The target is an extradiol dioxygenase from Betaproteobacteria.

Target sequence: MKLNHLSLPTAHPAELADFFVSYFDFVITRQKSDCSMIALTYDGFDLVIQASGAGGGSYPKDFHFGFILGDMEQVQAAHARLKLLEINKVGQIVHGGRGAQFFVTGPDGINIEIACHI

Starting nanobody, numbered sequentially along the chain: QVQLVESGGGLVQAGGSLRLSCAASGRTFGFGLMAWFRQAPGKEREFVAAVTFFGRTNYADSVKGRFTISRDNAKNTVFLQMNSLKPEDTAVYYCAAADRGARYTGPEDYEYWGQGTQVTVSS

Computed backbone of the complex, before any changes:
């Protein structure tokens, strides 16, 4: 058994899909013409963006998922790029015992962690 | 203003190797997508290879297994290692870049272009 997919509900499916395509190497594999569902993939992991009918809610503050990069230099390069492109909120790099990370907040308040582990 | 400058082109015998480099100036960090295209005399510009900011690579079928694209985000530089060169690889090679990493095979997907470097493979 392996974890191989995630479904994300959103009031803005096209915007959320574009965020992952533009900045995180995802590729659209399927979509409905009305954008009620958009399927993305990254390295064999499937991300399904589903239109939400409920109130355009935000993700919970502590909800996140993320990407592990090879070293600190890669984390710093990704951080600098995302800040320069004026992507939504880009957090500061935080250093800790496991390495370093920062968060970027995307459409609907989704939090994406970009980190390296020592 | 962003400028892309290719280097490493030249004349080589068939079966030989060359390494192309492309450095970006006028920008302080890497693009979402960097690529190599080539154009032989009398032909349309064709896709060779692309690499995304996080390292995902794509190759034209005609160069798979012979060419390797890589990038150094700290130096804002992309490389093309060309091995087992053939006379058919003779072309002007162009570096291309885009801020976003969306589609990669069409020239229209790229915002910035170098002036090109000549690669000539003799039989």

All structures here are computed, and the effect of each swap is inferred from those predictions rather than measured.

The first candidate is Phe31Val/Arg56Asp/Arg100Ile. The binder's Phe31 grazes target Arg81, its Arg56 hydrogen-bonds to the backbone of target Asp25, and its Arg100 makes a salt bridge to target Asp18 and a hydrogen bond to Ser22. The candidate is predicted to bind far worse, with no reliable placement on the target. Losing both arginines and putting an acid near Asp25 are plausible causes, though the effects can't be separated.

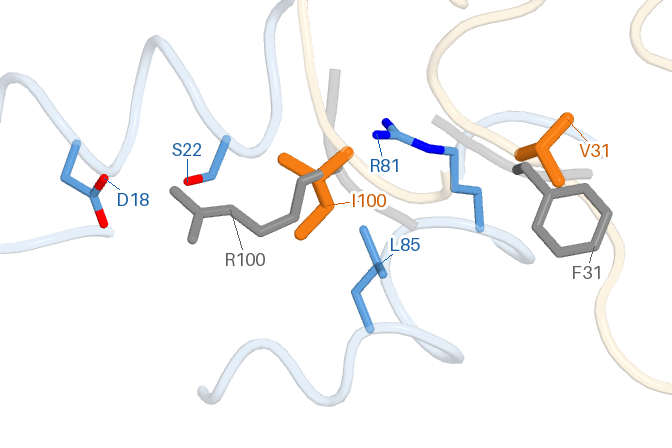
Arg100Ile and Phe31Val, with old side chains in gray, new ones in orange, and target Asp18, Ser22, Arg81 and Leu85 in blue. Dashes in these pictures mark polar contacts in a single prediction; a bond that most other predictions lack is treated as absent in the text.

Phe54Val/Asp99Leu also builds on the starting design. In CDR2, Phe54 nestles against target Phe24, Asp25, Leu69 and Ala78; in CDR3, Asp99 touches target Leu85 and hydrogen-bonds through its backbone to Arg81. The pair ranks far lower, and no convincing complex emerges. Valine is probably too small for that largely nonpolar pocket, although Leu99 may contribute.

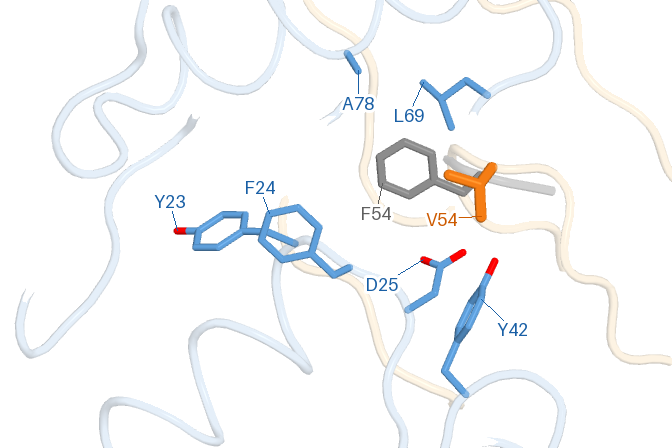
Phe54Val, overlaid on the earlier pose, among target Phe24, Asp25, Leu69 and Ala78.

Phe53Met changes the neighboring CDR2 ring, which lies on a target helix at Ala77, Ala78 and Arg81. This swap alone is predicted to impair binding severely, leaving the nanobody's position uncertain. Methionine is hydrophobic too, so the broad, rigid shape of the ring seems to matter.

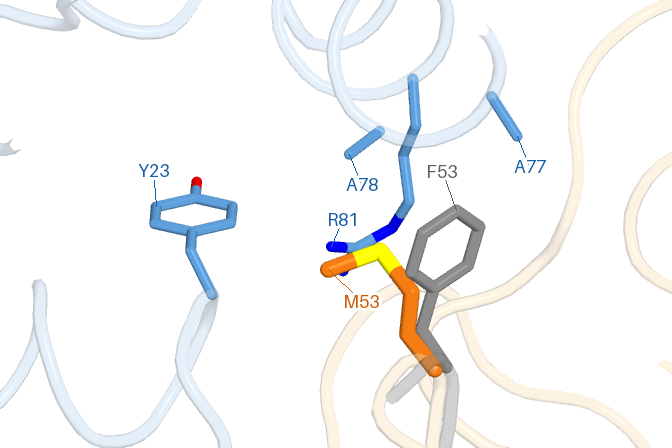
Phe53Met, overlaid on the earlier pose, beside target Ala77, Ala78 and Arg81.

In Gly55Lys/Ala102Ser/Arg103Thr, the outgoing Gly55 brushes target Asp25, Ala102 brushes target Val21, and Arg103 has no consistent partner. The candidate comes out ahead in the prediction and becomes the best design so far. Lys55 and Ser102 keep the same faint contacts, while Thr103 now rests on target Val27. Its short, branched side chain may suit that nonpolar strand residue, but this comparison can't assign credit.

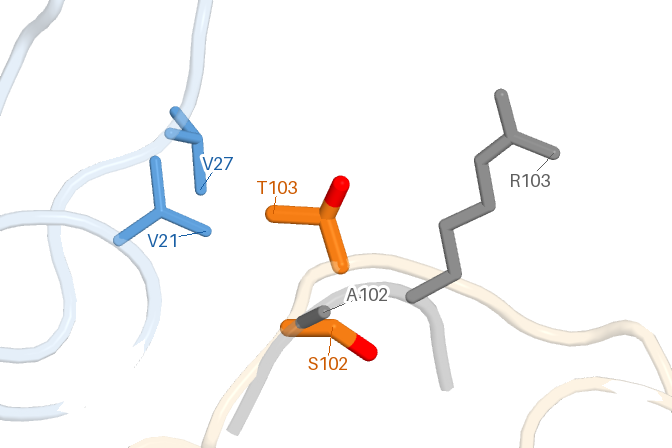
Ala102Ser and Arg103Thr near target Val21 and Val27.

Gly101Ala/Ser102Trp alters CDR3, where Gly101 shares a backbone-to-backbone hydrogen bond with target Ser22 and Ser102 skims target Val21. Predicted binding is far worse, with no well-defined bound arrangement. Bulky tryptophan may crowd the loop away from the target, or alanine may restrict its shape.

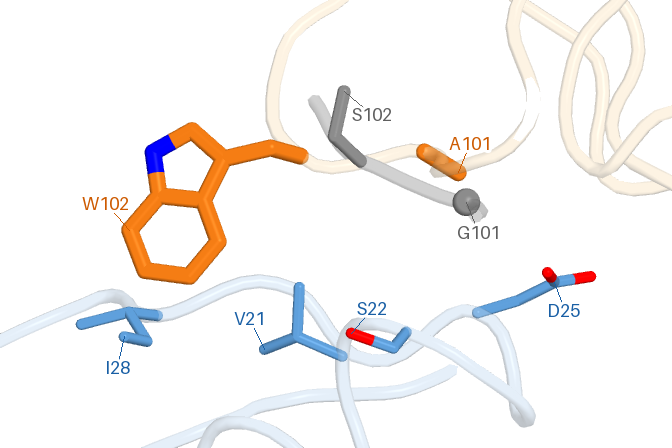
Gly101Ala and Ser102Trp with target Val21, Ser22, Asp25 and Ile28.

Arg27Phe/Phe53Glu/Gly101Phe spans all three binding loops. Binder Arg27 just reaches target Leu85, Phe53 covers the helix around target Ala77, and Gly101 bonds to the backbone of target Ser22. This candidate falls far behind in the prediction and can't be placed with confidence. A charged glutamate likely suits the helix's alanines poorly, even with Arg81 nearby, and a ring at 101 may add crowding.

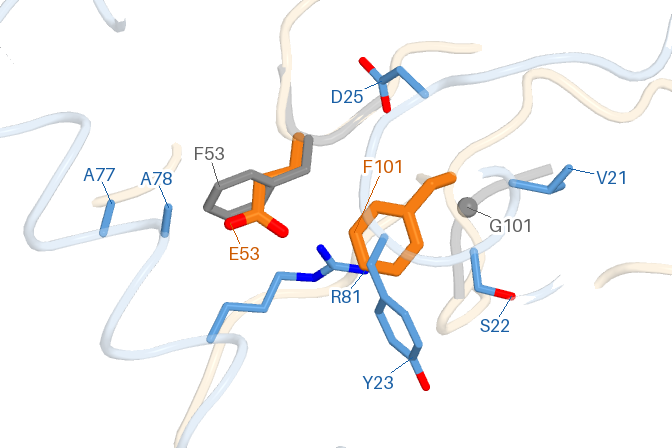
Gly101Phe and Phe53Glu, overlaid on the earlier pose, near target Ser22, Ala77, Ala78 and Arg81.

Ser102Ala restores the original residue where serine lightly touches target Val21. It ranks lower, so Ser102 stays. Alanine makes the same marginal contact, which leaves the difference unexplained. Still, this isolated reversal suggests that serine contributed to the earlier three-swap gain.

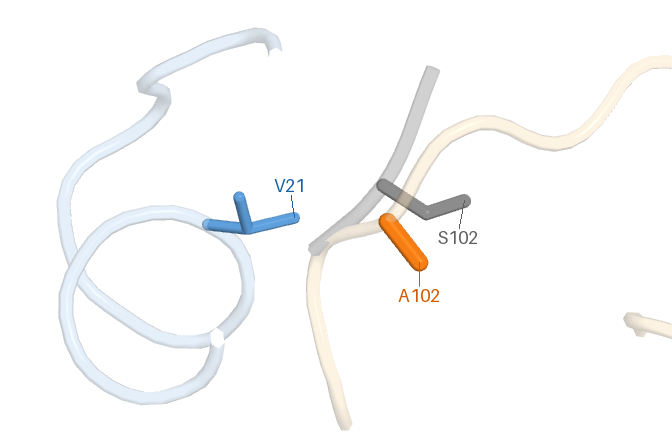
Ser102Ala next to target Val21.

Phe53Lys puts a flexible, positive side chain in place of the ring on target Ala77, Ala78 and Arg81. It is predicted to bind far worse, and no dependable pose remains. Lysine lacks a flat face to cover the alanines, and Arg81 may repel it.

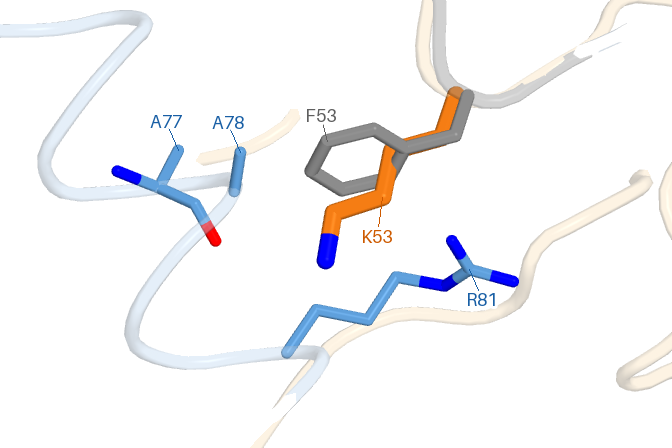
Phe53Lys, overlaid on the earlier pose, facing target Ala77, Ala78 and Arg81.

Thr28Ser/Gly101Ser replaces a CDR1 threonine with no lasting target contact and the glycine bonded to target Ser22. The pair is predicted to improve binding, and both swaps carry forward. Ser28 grazes target Leu84, Ser101 keeps the backbone bond while also pressing against Ser22, and binder Arg100 gains contact with target Tyr23. A snugger CDR3 could explain the gain, though neither swap is tested alone. Position 101 evidently need not be glycine.

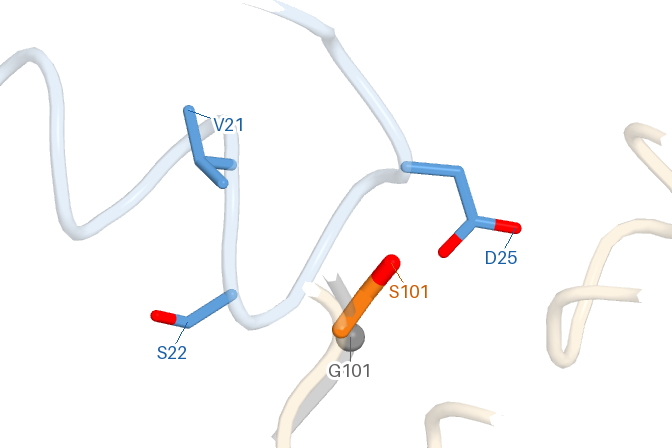
Gly101Ser beside target Val21, Ser22 and Asp25.

Thr52Gly removes a CDR2 side chain that touches target Asp25 and hydrogen-bonds to it. The candidate ranks higher and is now the best design so far. Gly52 hardly meets Asp25, but the backbones of binder Phe53 and Lys55 gain hydrogen bonds to it, and Phe54 gains packing against target Tyr42. Meanwhile, binder Arg100 loses its salt bridge to target Asp18 and its hydrogen bond to Ser22. Removing threonine probably lets the loop settle around Asp25, outweighing those losses.

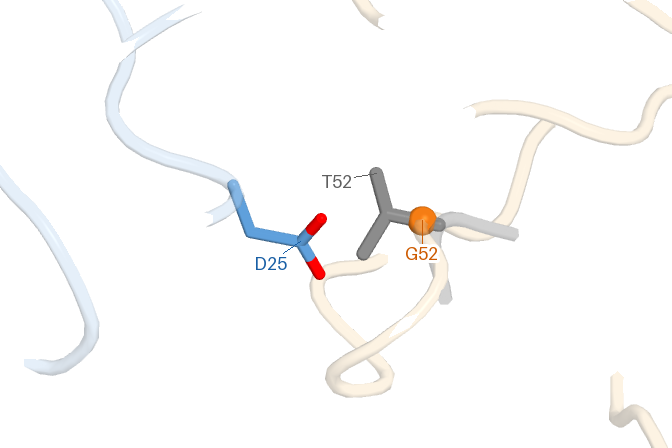
Thr52Gly next to target Asp25.

Next comes Ser28Leu/Arg100Asn/Ser102Met. Binder Arg100 now lies against target Ser22 and Tyr23, hydrogen-bonding to the latter, while Ser28 and Ser102 skim target Leu84 and Val21, respectively. The prediction puts this candidate far behind, without a trustworthy complex. Asparagine may lack arginine's reach, and the larger replacements for the serines may fit poorly.

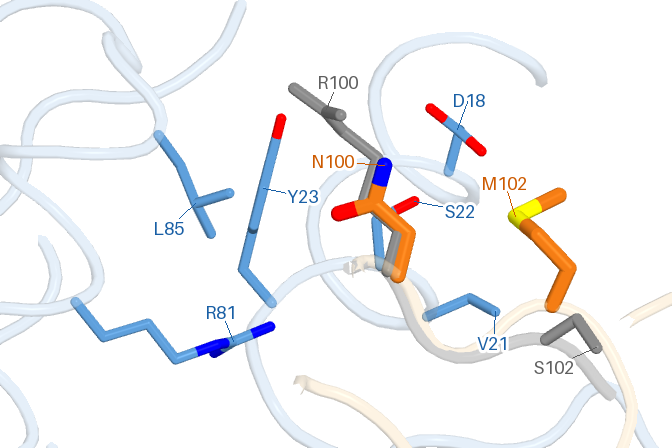
Arg100Asn and Ser102Met near target Val21, Ser22 and Tyr23.

Phe31Leu/Gly32Arg/Phe54Asn changes two CDR1 residues that brush target Arg81, with Gly32 also near Asp25. It also replaces the ring enclosed by target Phe24, Asp25, Tyr42, Leu69 and Ala78. The candidate ranks far lower, and its binding position is unresolved. Small, polar asparagine would likely underfill the pocket, while Arg32 brings bulk and like charge toward Arg81.

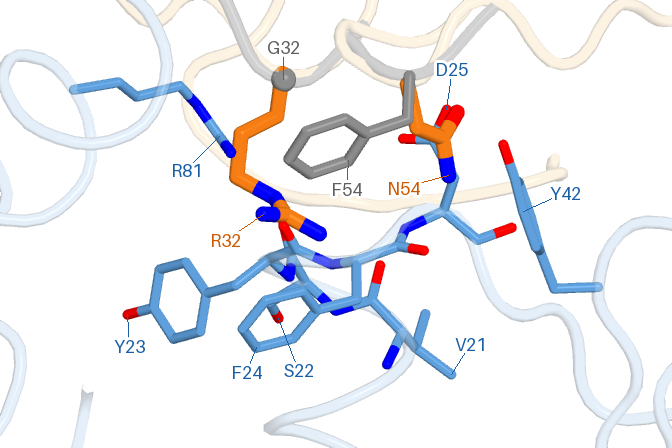
Phe54Asn and Gly32Arg, overlaid on the earlier pose, with target Phe24, Asp25, Tyr42 and Arg81.

Gly30Tyr/Phe53Ile involves a glycine at the edge of target Arg81 and the helix-covering ring, whose backbone now bonds to target Asp25. Together the swaps are predicted to impair binding greatly, leaving no clear docking arrangement. Branched isoleucine may be a poor substitute for a flat ring, though tyrosine's added bulk could also matter.

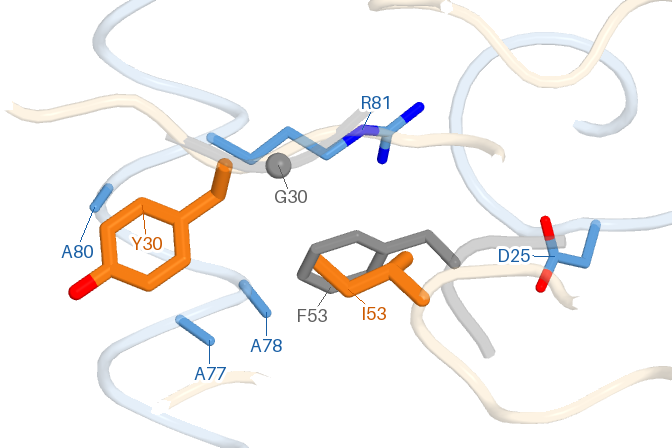
Phe53Ile and Gly30Tyr near target Asp25, Ala77, Ala78 and Arg81.

Ser28Thr/Gly32Arg/Ser102Pro replaces residues with only glancing contacts: Ser28 with target Leu84, Gly32 with target Asp25 and Arg81, and Ser102 with target Val21. It comes out far behind in the prediction, with no credible bound pose. The old contacts explain little, but proline could distort CDR3, and arginine may not fit where glycine does.

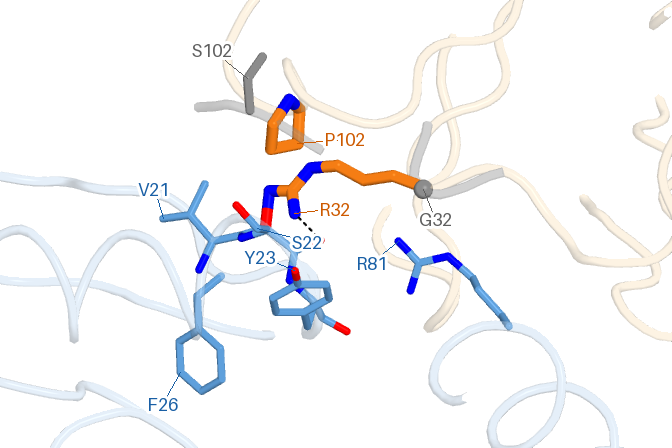
Gly32Arg and Ser102Pro with target Val21, Ser22, Tyr23 and Arg81.

Arg100Leu/Thr103Met exchanges two polar CDR3 side chains for nonpolar ones. Arg100 touches target Ser22 and hydrogen-bonds to Tyr23, while Thr103 sits on target Val27 and hydrogen-bonds to the Ile28 backbone. The candidate is predicted to bind worse and is not kept. Leu100 preserves the packing, but Met103 only grazes Val27, and both hydrogen bonds vanish. Elsewhere, binder Ser101 gains bonds to target Ser22 and Asp25, while binder Arg56 loses its bond to the Asp25 backbone. The losses seem to outweigh the gains.

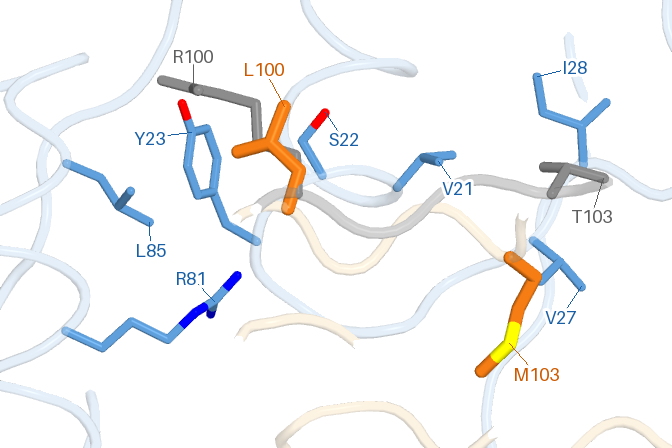
Arg100Leu and Thr103Met beside target Ser22, Tyr23, Val27 and Ile28.

The best design overall carries Thr28Ser/Thr52Gly/Gly55Lys/Gly101Ser/Ala102Ser/Arg103Thr. It is predicted to bind far better than the starting nanobody, with a confidently modelled interface.

Final sequence: QVQLVESGGGLVQAGGSLRLSCAASGRSFGFGLMAWFRQAPGKEREFVAAVGFFKRTNYADSVKGRFTISRDNAKNTVFLQMNSLKPEDTAVYYCAAADRSSTYTGPEDYEYWGQGTQVTVSS

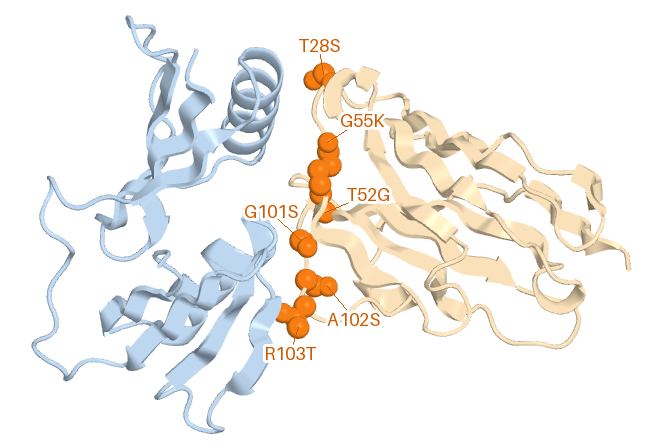
The final complex, with the target in pale blue, the binder in pale orange, and side chains that differ from the start as orange spheres.

Against this target, the predictions favor a CDR2 built around two aromatic rings: Phe53 on the helix at target Ala77, Ala78 and Arg81, and Phe54 in the pocket lined by target Phe24, Tyr42 and Leu69. The evidence is firmest for Phe53, since Phe54 is only replaced alongside other residues. Glycine at 52 appears to let the loop's backbone grip target Asp25, which binder Arg56 also holds. From CDR1, Phe29 covers target Arg81, Leu84 and Leu85, though it is never varied.

In CDR3, the predictions favor arginine at 100 against target Tyr23, followed by small hydroxyl-bearing residues: serine at 101 against target Ser22, serine at 102, and threonine at 103 against target Val27 and Ile28. They argue against nonaromatic replacements at 53 and, more tentatively because those swaps come in combinations, against shrinking 54, putting large side chains at 30, 32, 101 or 102, and giving up the hydrogen-bonding side chains at 100 and 103.